User: Which surface does this minibinder cover on its target, the head decoration protein from Fusobacteriaceae?

Target: MASFERKSYTQERGIKRIQGDMKVVLGKEEVTLETYTALAQSKTDGKFYKYVPGDADKGIIIGLYTGDKIVLTAAGKDVLGTITTQAIVGKEDIKGIDFGTDFTAITQLKQSGIIIVDTIDGTEEA

Starting binder: GPPPRPPEEVTEEELIEGYFWTLVLLFRREGADSRAFRNALRSLFREFGHPADRFLAYFRKYGADDYEEIERVVERFARRQ

Modelled complex:
Amino acid sequence: MASFERKSYTQERGIKRIQGDMKVVLGKEEVTLETYTALAQSKTDGKFYKYVPGDADKGIIIGLYTGDKIVLTAAGKDVLGTITTQAIVGKEDIKGIDFGTDFTAITQLKQSGIIIVDTIDGTEEA
Amino acid sequence: GPPPRPPEEVTEEELIEGYFWTLVLLFRREGADSRAFRNALRSLFREFGHPADRFLAYFRKYGADDYEEIERVVERFARRQ
């Protein structure tokens, strides 16, 4: 029988969003956000900033920035950004996290609803 | 690569909706008694004065039981402004 296609591999490439993007208020800071940069929600003003590991204010990841690359400044008006809090993603697609030194990030992502998949775990033959 | 683009200008309505989702996410994580939630709410009202009708309409639009408590807190805050 013609079931030779049983070796269909998981084509887990890029980010899959389980839930649509949400628009949130980005905080004012001097930073460039690339698509899929990890964002934290500030404990001071509730706005979203680039994640800073271990930081008392911006040290908890809430989601990933999903908009186009944007340059933020510390001055001016409030700015919107799109984020996702539910996604399936590989480590190599996420920006702003050094997984070799930040051992809390995977757990924090899972708590927000972002599941890290290891494309190497799908080592079924190609 | 090409230089980064400046942020796009957003409408007032888009920004109010952005504050709605910011407050919802913060409430779900830390509740209404958190300093961060109260500060974000204060920022919304400082930015827009009394946006109550337009902002509160988002609670009716997305109308799940999950949002009734947030709505009551926001209404109380609005009366004190």

Advisor: It covers a patch of strands and nearby loops, where the target's hydrophobic M22, V24, V25, F48 and I62 lie alongside polar and charged K23, Q41, K43, K47 and D78. The binder's first helix supplies most contacts, while its second reaches the target loop around K43 and T44. All structures and outcomes here are computed, not measured. Each mutant is compared with the reference, meaning the best design so far.

User: What does P4E+L15R+E30K do to the starting binder?

Advisor: This mutant ranks lower. In the binder's opening loop, position 4 trades packing on target V71 for contact with I70 and hydrogen bonding to T82. In the first helix, R15 bonds to the backbone of target D78 but gives up leucine's packing on D78 and L80, while K30 loses a faint contact with target K43. The new bonds may not repay the lost packing.

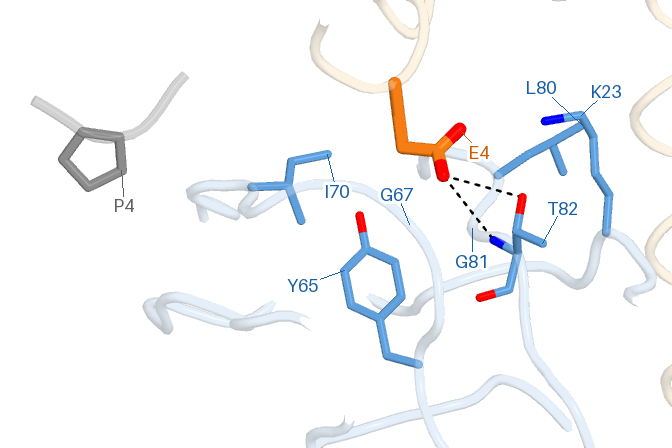
P4E near target I70 and T82, with the old side chain gray, the new one orange and target residues blue. Throughout, dashed lines are the polar contacts of just the one model drawn; some don't hold up in repeat predictions, and the text doesn't count them.

User: How about R5D+N39L?

Advisor: The pair is predicted to be harmful. Binder loop residue 5 only grazes the target to begin with. In the second helix, N39 packs on target T44 and hydrogen bonds to its backbone, whereas leucine, whose side chain cannot form that bond, hardly reaches it. The binder also shifts, so the cause is uncertain.

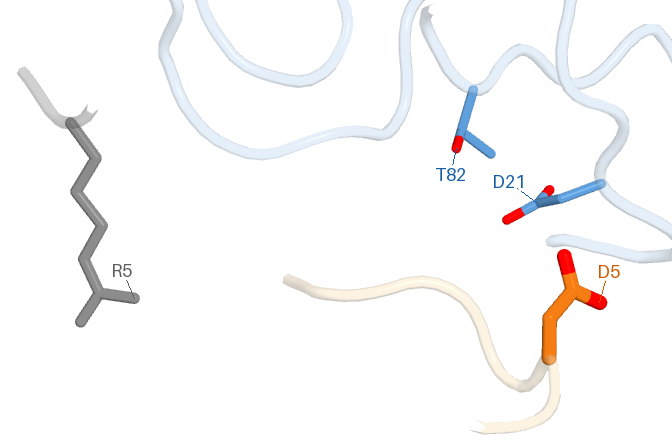
R5D with target D21 and T82.

User: And E17F+E47Y?

Advisor: These edits are expected to reduce affinity sharply. First-helix position 17 skims target K23 either way. In the second helix, tyrosine removes a negative charge near target D78 and only brushes K77 and D78. These contacts do not explain so large a drop.

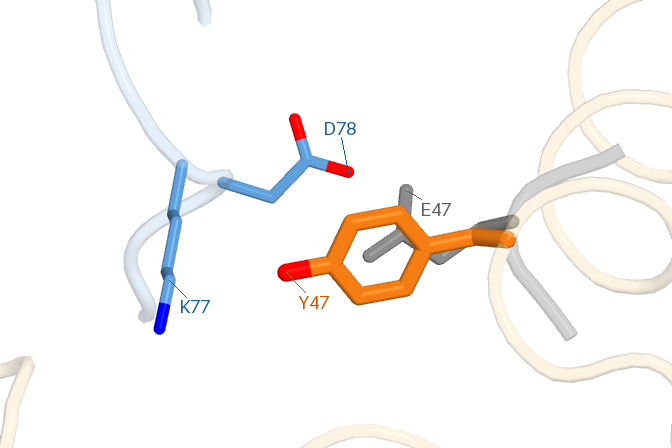
E47Y with target K77 and D78.

User: What happens with Y19W+E47K?

Advisor: It ranks lower. In the first helix, tryptophan keeps tyrosine's packing against target V25 and K47 but loses its hydrogen bond to D78. The binder's new lysine forms a salt bridge with that same aspartate, so an attractive charge pair does not guarantee a better mutant.

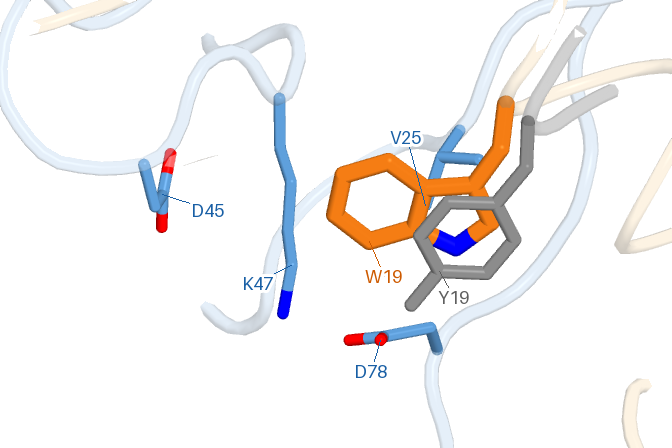
Y19W with target V25, K47 and D78.

User: What about L25H+A36Q?

Advisor: This is predicted to be very harmful. In the reference, first-helix L25 rests against target M22 and F48, and second-helix A36 against target K43. The mutant cannot be placed reliably. Polar histidine may suit the hydrophobic patch poorly, or glutamine may need more room than alanine.

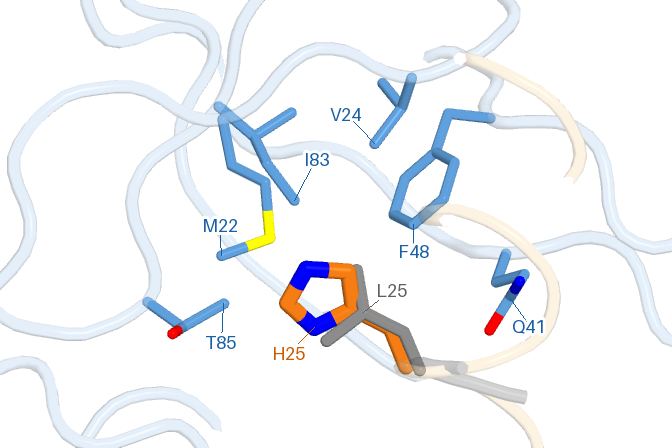
L25H with target M22, V24 and F48.

User: How does G18A+T22N+S43N fare?

Advisor: It ranks about level with the reference and is not kept. In the first helix, A18 gains packing on target V24. N22 preserves threonine's contacts while adding packing on target V24 and V25 and a hydrogen bond to the G46 backbone. Second-helix N43 meets target D45. However, the binder shifts and its N39 loses the bond to target T44, so gains and losses may cancel.

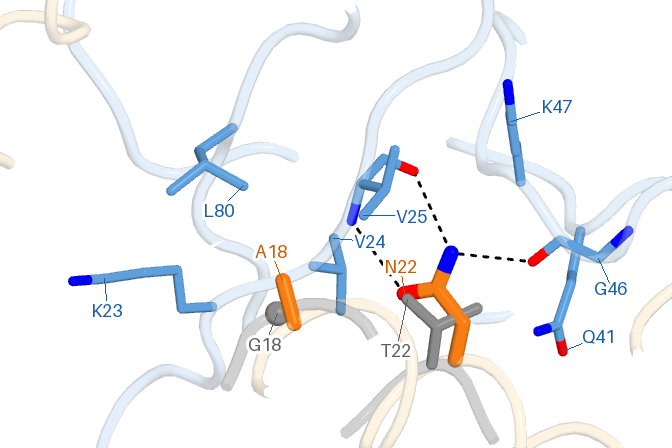
T22N and G18A with target V24, V25 and G46.

User: And R5F+E14Q+R35K+A40K?

Advisor: The mutant ranks far lower, with no dependable binding arrangement. First-helix E14 normally forms a salt bridge with target K23, which neutral glutamine cannot do. The other edited positions have only glancing contacts in the reference. The missing charge is a plausible cause, though not an isolated one.

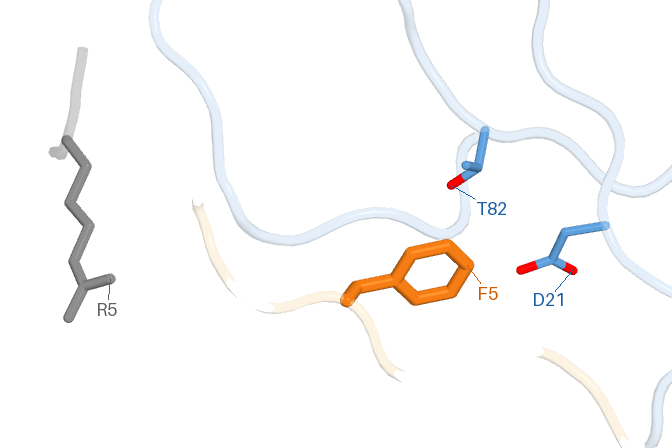
R5F overlaid on the reference pose, with target D21 and T82.

User: What does Y19A+R29M do?

Advisor: A large reduction in affinity is expected, and the binder's placement becomes uncertain. Alanine removes the ring that contacts target V25, K47 and D78. Methionine replaces a first-helix arginine lying against target I60 and I62. Either edit could contribute.

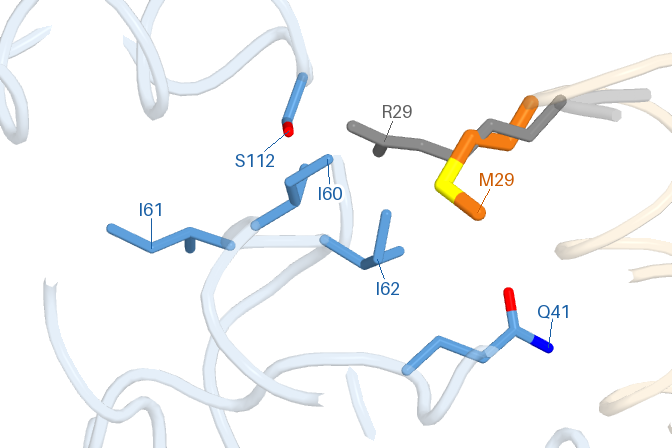
R29M with target I60 and I62.

User: What about E14K+L26F+R29M+E47S?

Advisor: Together they are predicted to be very harmful, leaving no trustworthy model of the complex. K14 puts a positive charge where the binder previously paired with target K23, which may cause repulsion. The other edits alter side chains beside target Q41, I62 and D78, so the blame cannot be assigned.

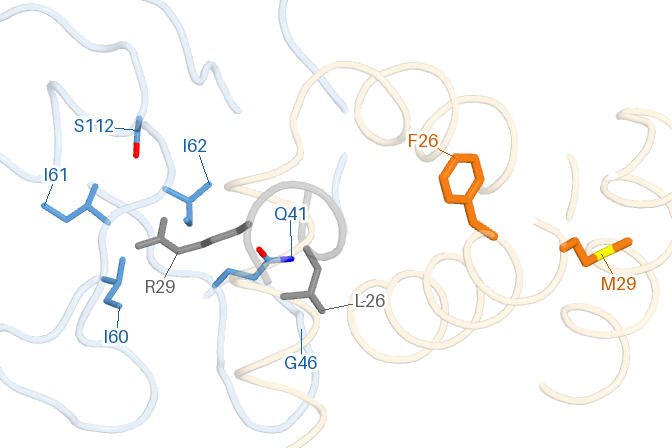
R29M and L26F overlaid on the reference pose, with target Q41, I60 and I62.

User: How about R5A+T22N+F48D?

Advisor: It ranks higher and becomes the reference. Binder N22 again adds packing on target V24 and V25 and a bond to the G46 backbone, probably because its amide reaches farther than threonine's hydroxyl. Binder A5 and D48 make no lasting contact, while N39 switches its backbone partner from target T44 to K43. T22N also appears in the earlier neutral mutant, so its companions seem to matter.

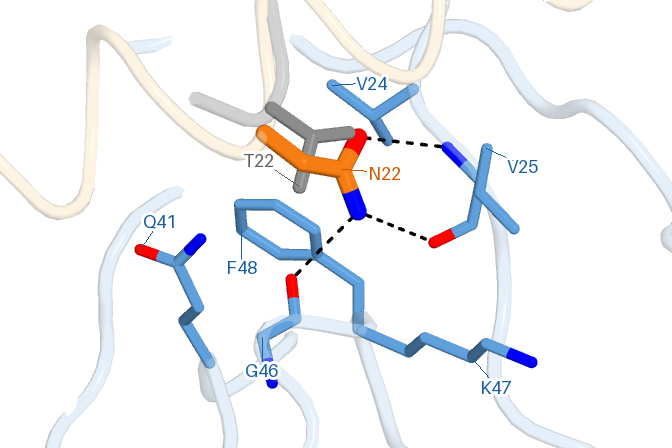
T22N with target V24, V25, G46 and F48.

User: What happens with A36R+D66W?

Advisor: Affinity is expected to fall steeply. Binder R36 keeps contact with target K43 and adds packing and a hydrogen bond at Q41, while fourth-helix W66 stays off the interface. Elsewhere, binder L15, E30 and N39 lose interactions with target L80, K43 and T44, respectively. Accommodating the long arginine may disturb them.

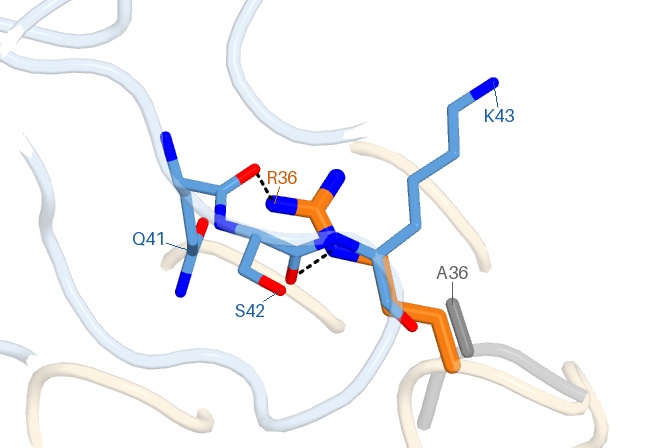
A36R with target Q41, S42 and K43.

User: And G18A+Y19S+W21H+S43V?

Advisor: This set is predicted to be helpful and is carried forward. The methyl of binder A18 nestles against target K23, V24 and L80, which glycine scarcely touches. First-helix H21 retains tryptophan's contact with target M22, packs on K23 and hydrogen bonds to its backbone. Binder V43 meets target D45 as serine does. The gains apparently outweigh position 19 losing its bond to target D78 and most of its contact with V25.

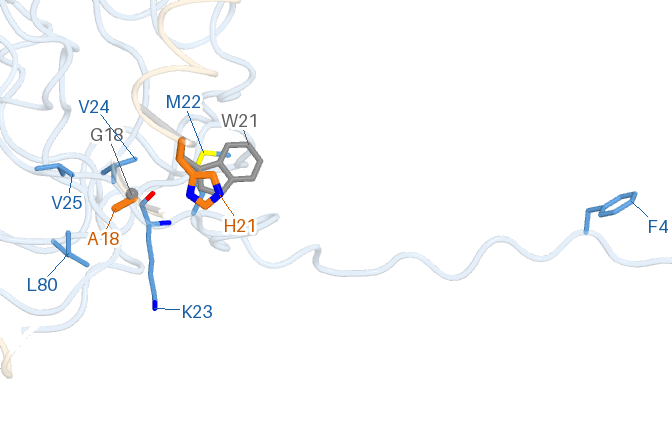
W21H and G18A with target M22, K23, V24 and L80.

User: How does L26F+E30D+H50F fare?

Advisor: It ranks much lower. First-helix F26 keeps leucine's contacts with target Q41 and spreads onto K43 and G46. The shorter D30 loses a light touch on target K43, and binder loop position 50 remains out of contact. Binder N39 stops packing on target T44, suggesting that the new ring at 26 crowds this target loop.

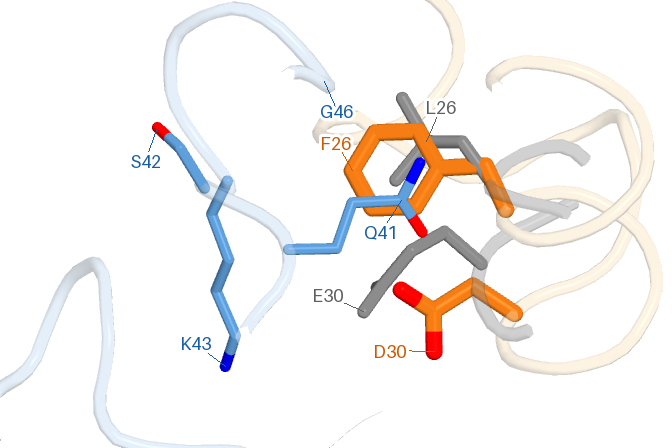
L26F and E30D with target Q41, K43 and G46.

User: What about L25F+H50V?

Advisor: The pair is expected to enhance affinity, and this mutant becomes the reference. Where leucine reaches target M22 and F48, binder F25 also reaches V24, I62, I83 and T85. The broad ring probably fills this largely hydrophobic patch better. Binder V50 makes no stable contact, although an indirect contribution remains possible.

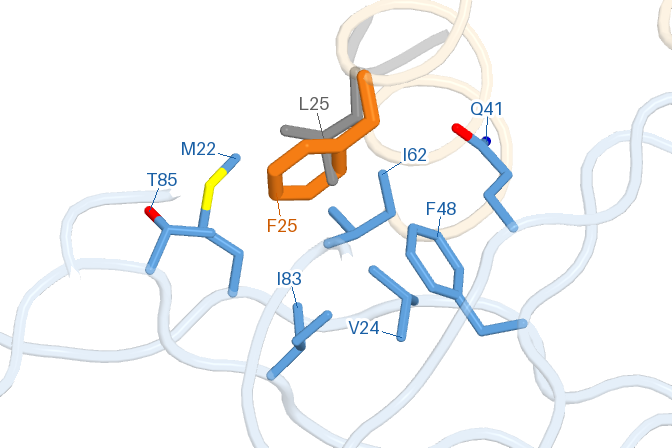
L25F with target M22, V24, F48, I62, I83 and T85.

User: And P4A+F27V+R76E?

Advisor: These edits are predicted to be harmless but bring no gain, so the reference stands. They sit in the binder's opening loop, first helix and fourth helix, and none steadily engages the target before or after.

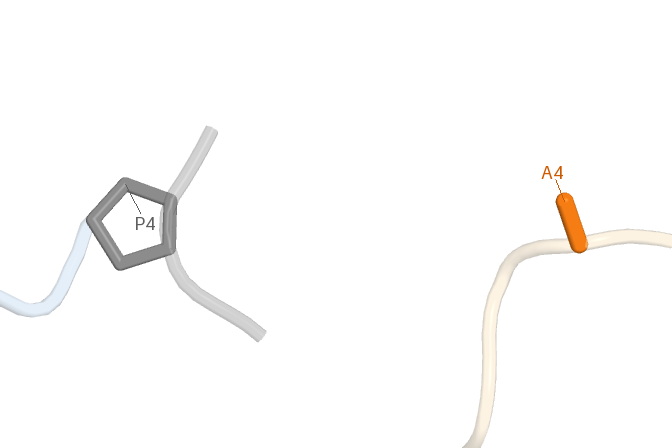
P4A, with no target residue close enough to be drawn.

User: What does F25V+L26S+A40L+D48Y do?

Advisor: The mutant ranks lower. The small valine keeps target F48 and I62 and meets Q41, but loses M22, V24, I83 and T85. Binder S26 retains only its backbone bond to target Q41. In the second helix, L40 gains packing on target G46, while Y48 forfeits the salt bridge that D48 now makes with target K47. The binder shifts, and reduced hydrophobic packing is one likely cost.

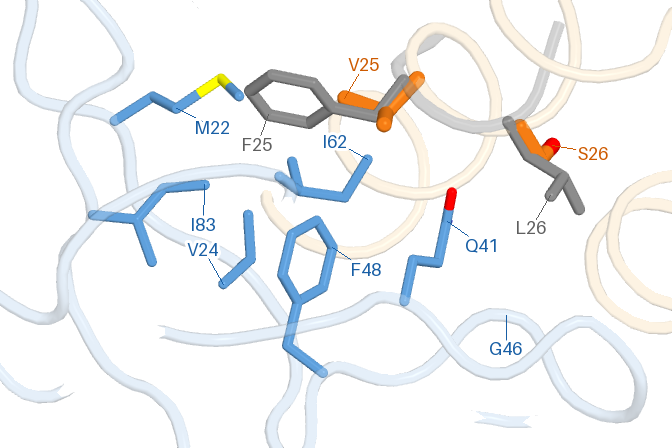
F25V and L26S with target M22, Q41, F48 and I62.

User: How about A18I+H21F+N22W+D48Y?

Advisor: That combination is predicted to be strongly harmful. Binder I18 trades target L80 for V25, F21 loses the bond to target K23, and Y48 replaces a salt bridge with hydrogen bonds. W22 exchanges asparagine's bonds to target V25 and G46 for one to K23. As the binder shifts, W22 covers target M22, V24 and F48 while F25 loses them, suggesting that the rings compete for one patch.

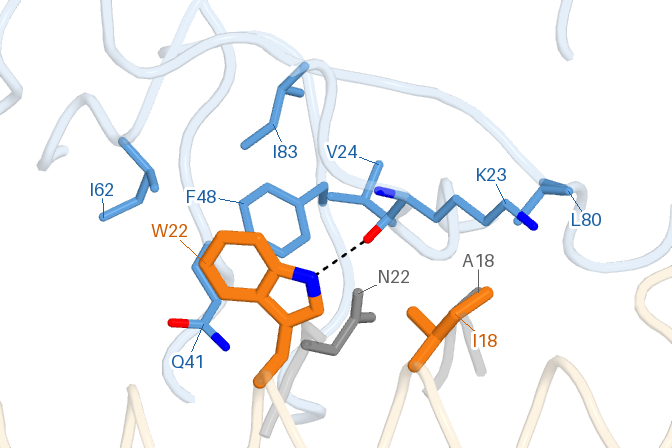
N22W and A18I with target K23, V24, F48 and I62.

User: And L15F+E30Y+N39A+D48E?

Advisor: Affinity is expected to stay about the same, so the reference is unchanged. Binder F15 adds contact with target V25. Y30 and A39 still pack on target K43 and T44, respectively, but lose their salt bridge and hydrogen bond to K43. Binder E48 preserves the pairing with target K47. Added packing may offset the polar losses, or those bonds may matter little.

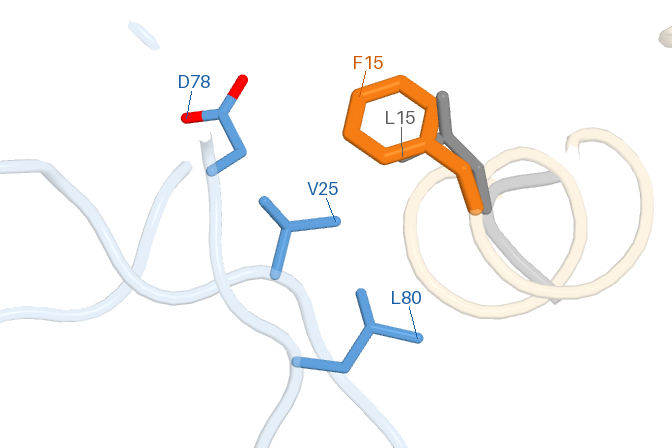
L15F with target V25, D78 and L80.

User: Which design is best overall, and what does this target want?

Advisor: The best carries R5A+G18A+Y19S+W21H+T22N+L25F+S43V+F48D+H50V. It ranks far higher than the start, with a confidently predicted interface.

Final binder: GPPPAPPEEVTEEELIEASFHNLVFLFRREGADSRAFRNALRVLFREDGVPADRFLAYFRKYGADDYEEIERVVERFARRQ

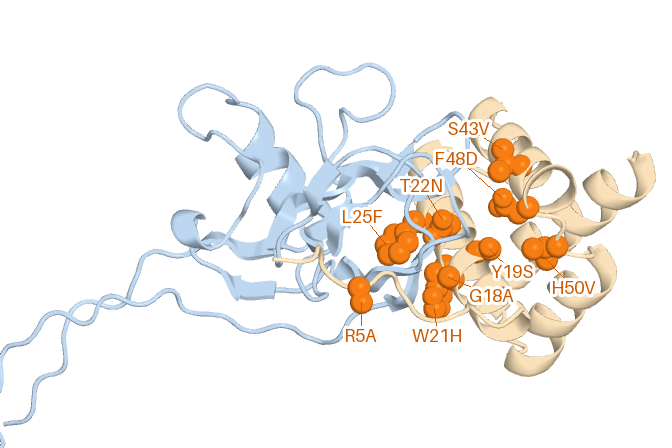
The final complex, with the target pale blue, the binder pale orange and side chains that differ from the start as orange spheres.

The predictions favor a first helix that combines hydrophobic packing with hydrogen bonds to the target's backbone. That means a small alanine at binder position 18, histidine at 21 and asparagine at 22 to bond with target K23, V25 and G46, and phenylalanine at 25 to cover the patch around target F48. They also favor keeping binder E14 opposite target K23, L26 against Q41, R29 against I62 and a small A36 beside K43. An acidic residue at binder position 48 can pair with target K47.

They disfavor a small or polar residue at binder position 25, extra bulk at 22, 26 or 36, and losing the negative charge at 14. Every mutant combines edits, so these preferences are inferences, but new contacts repeatedly fail to help when they displace existing packing.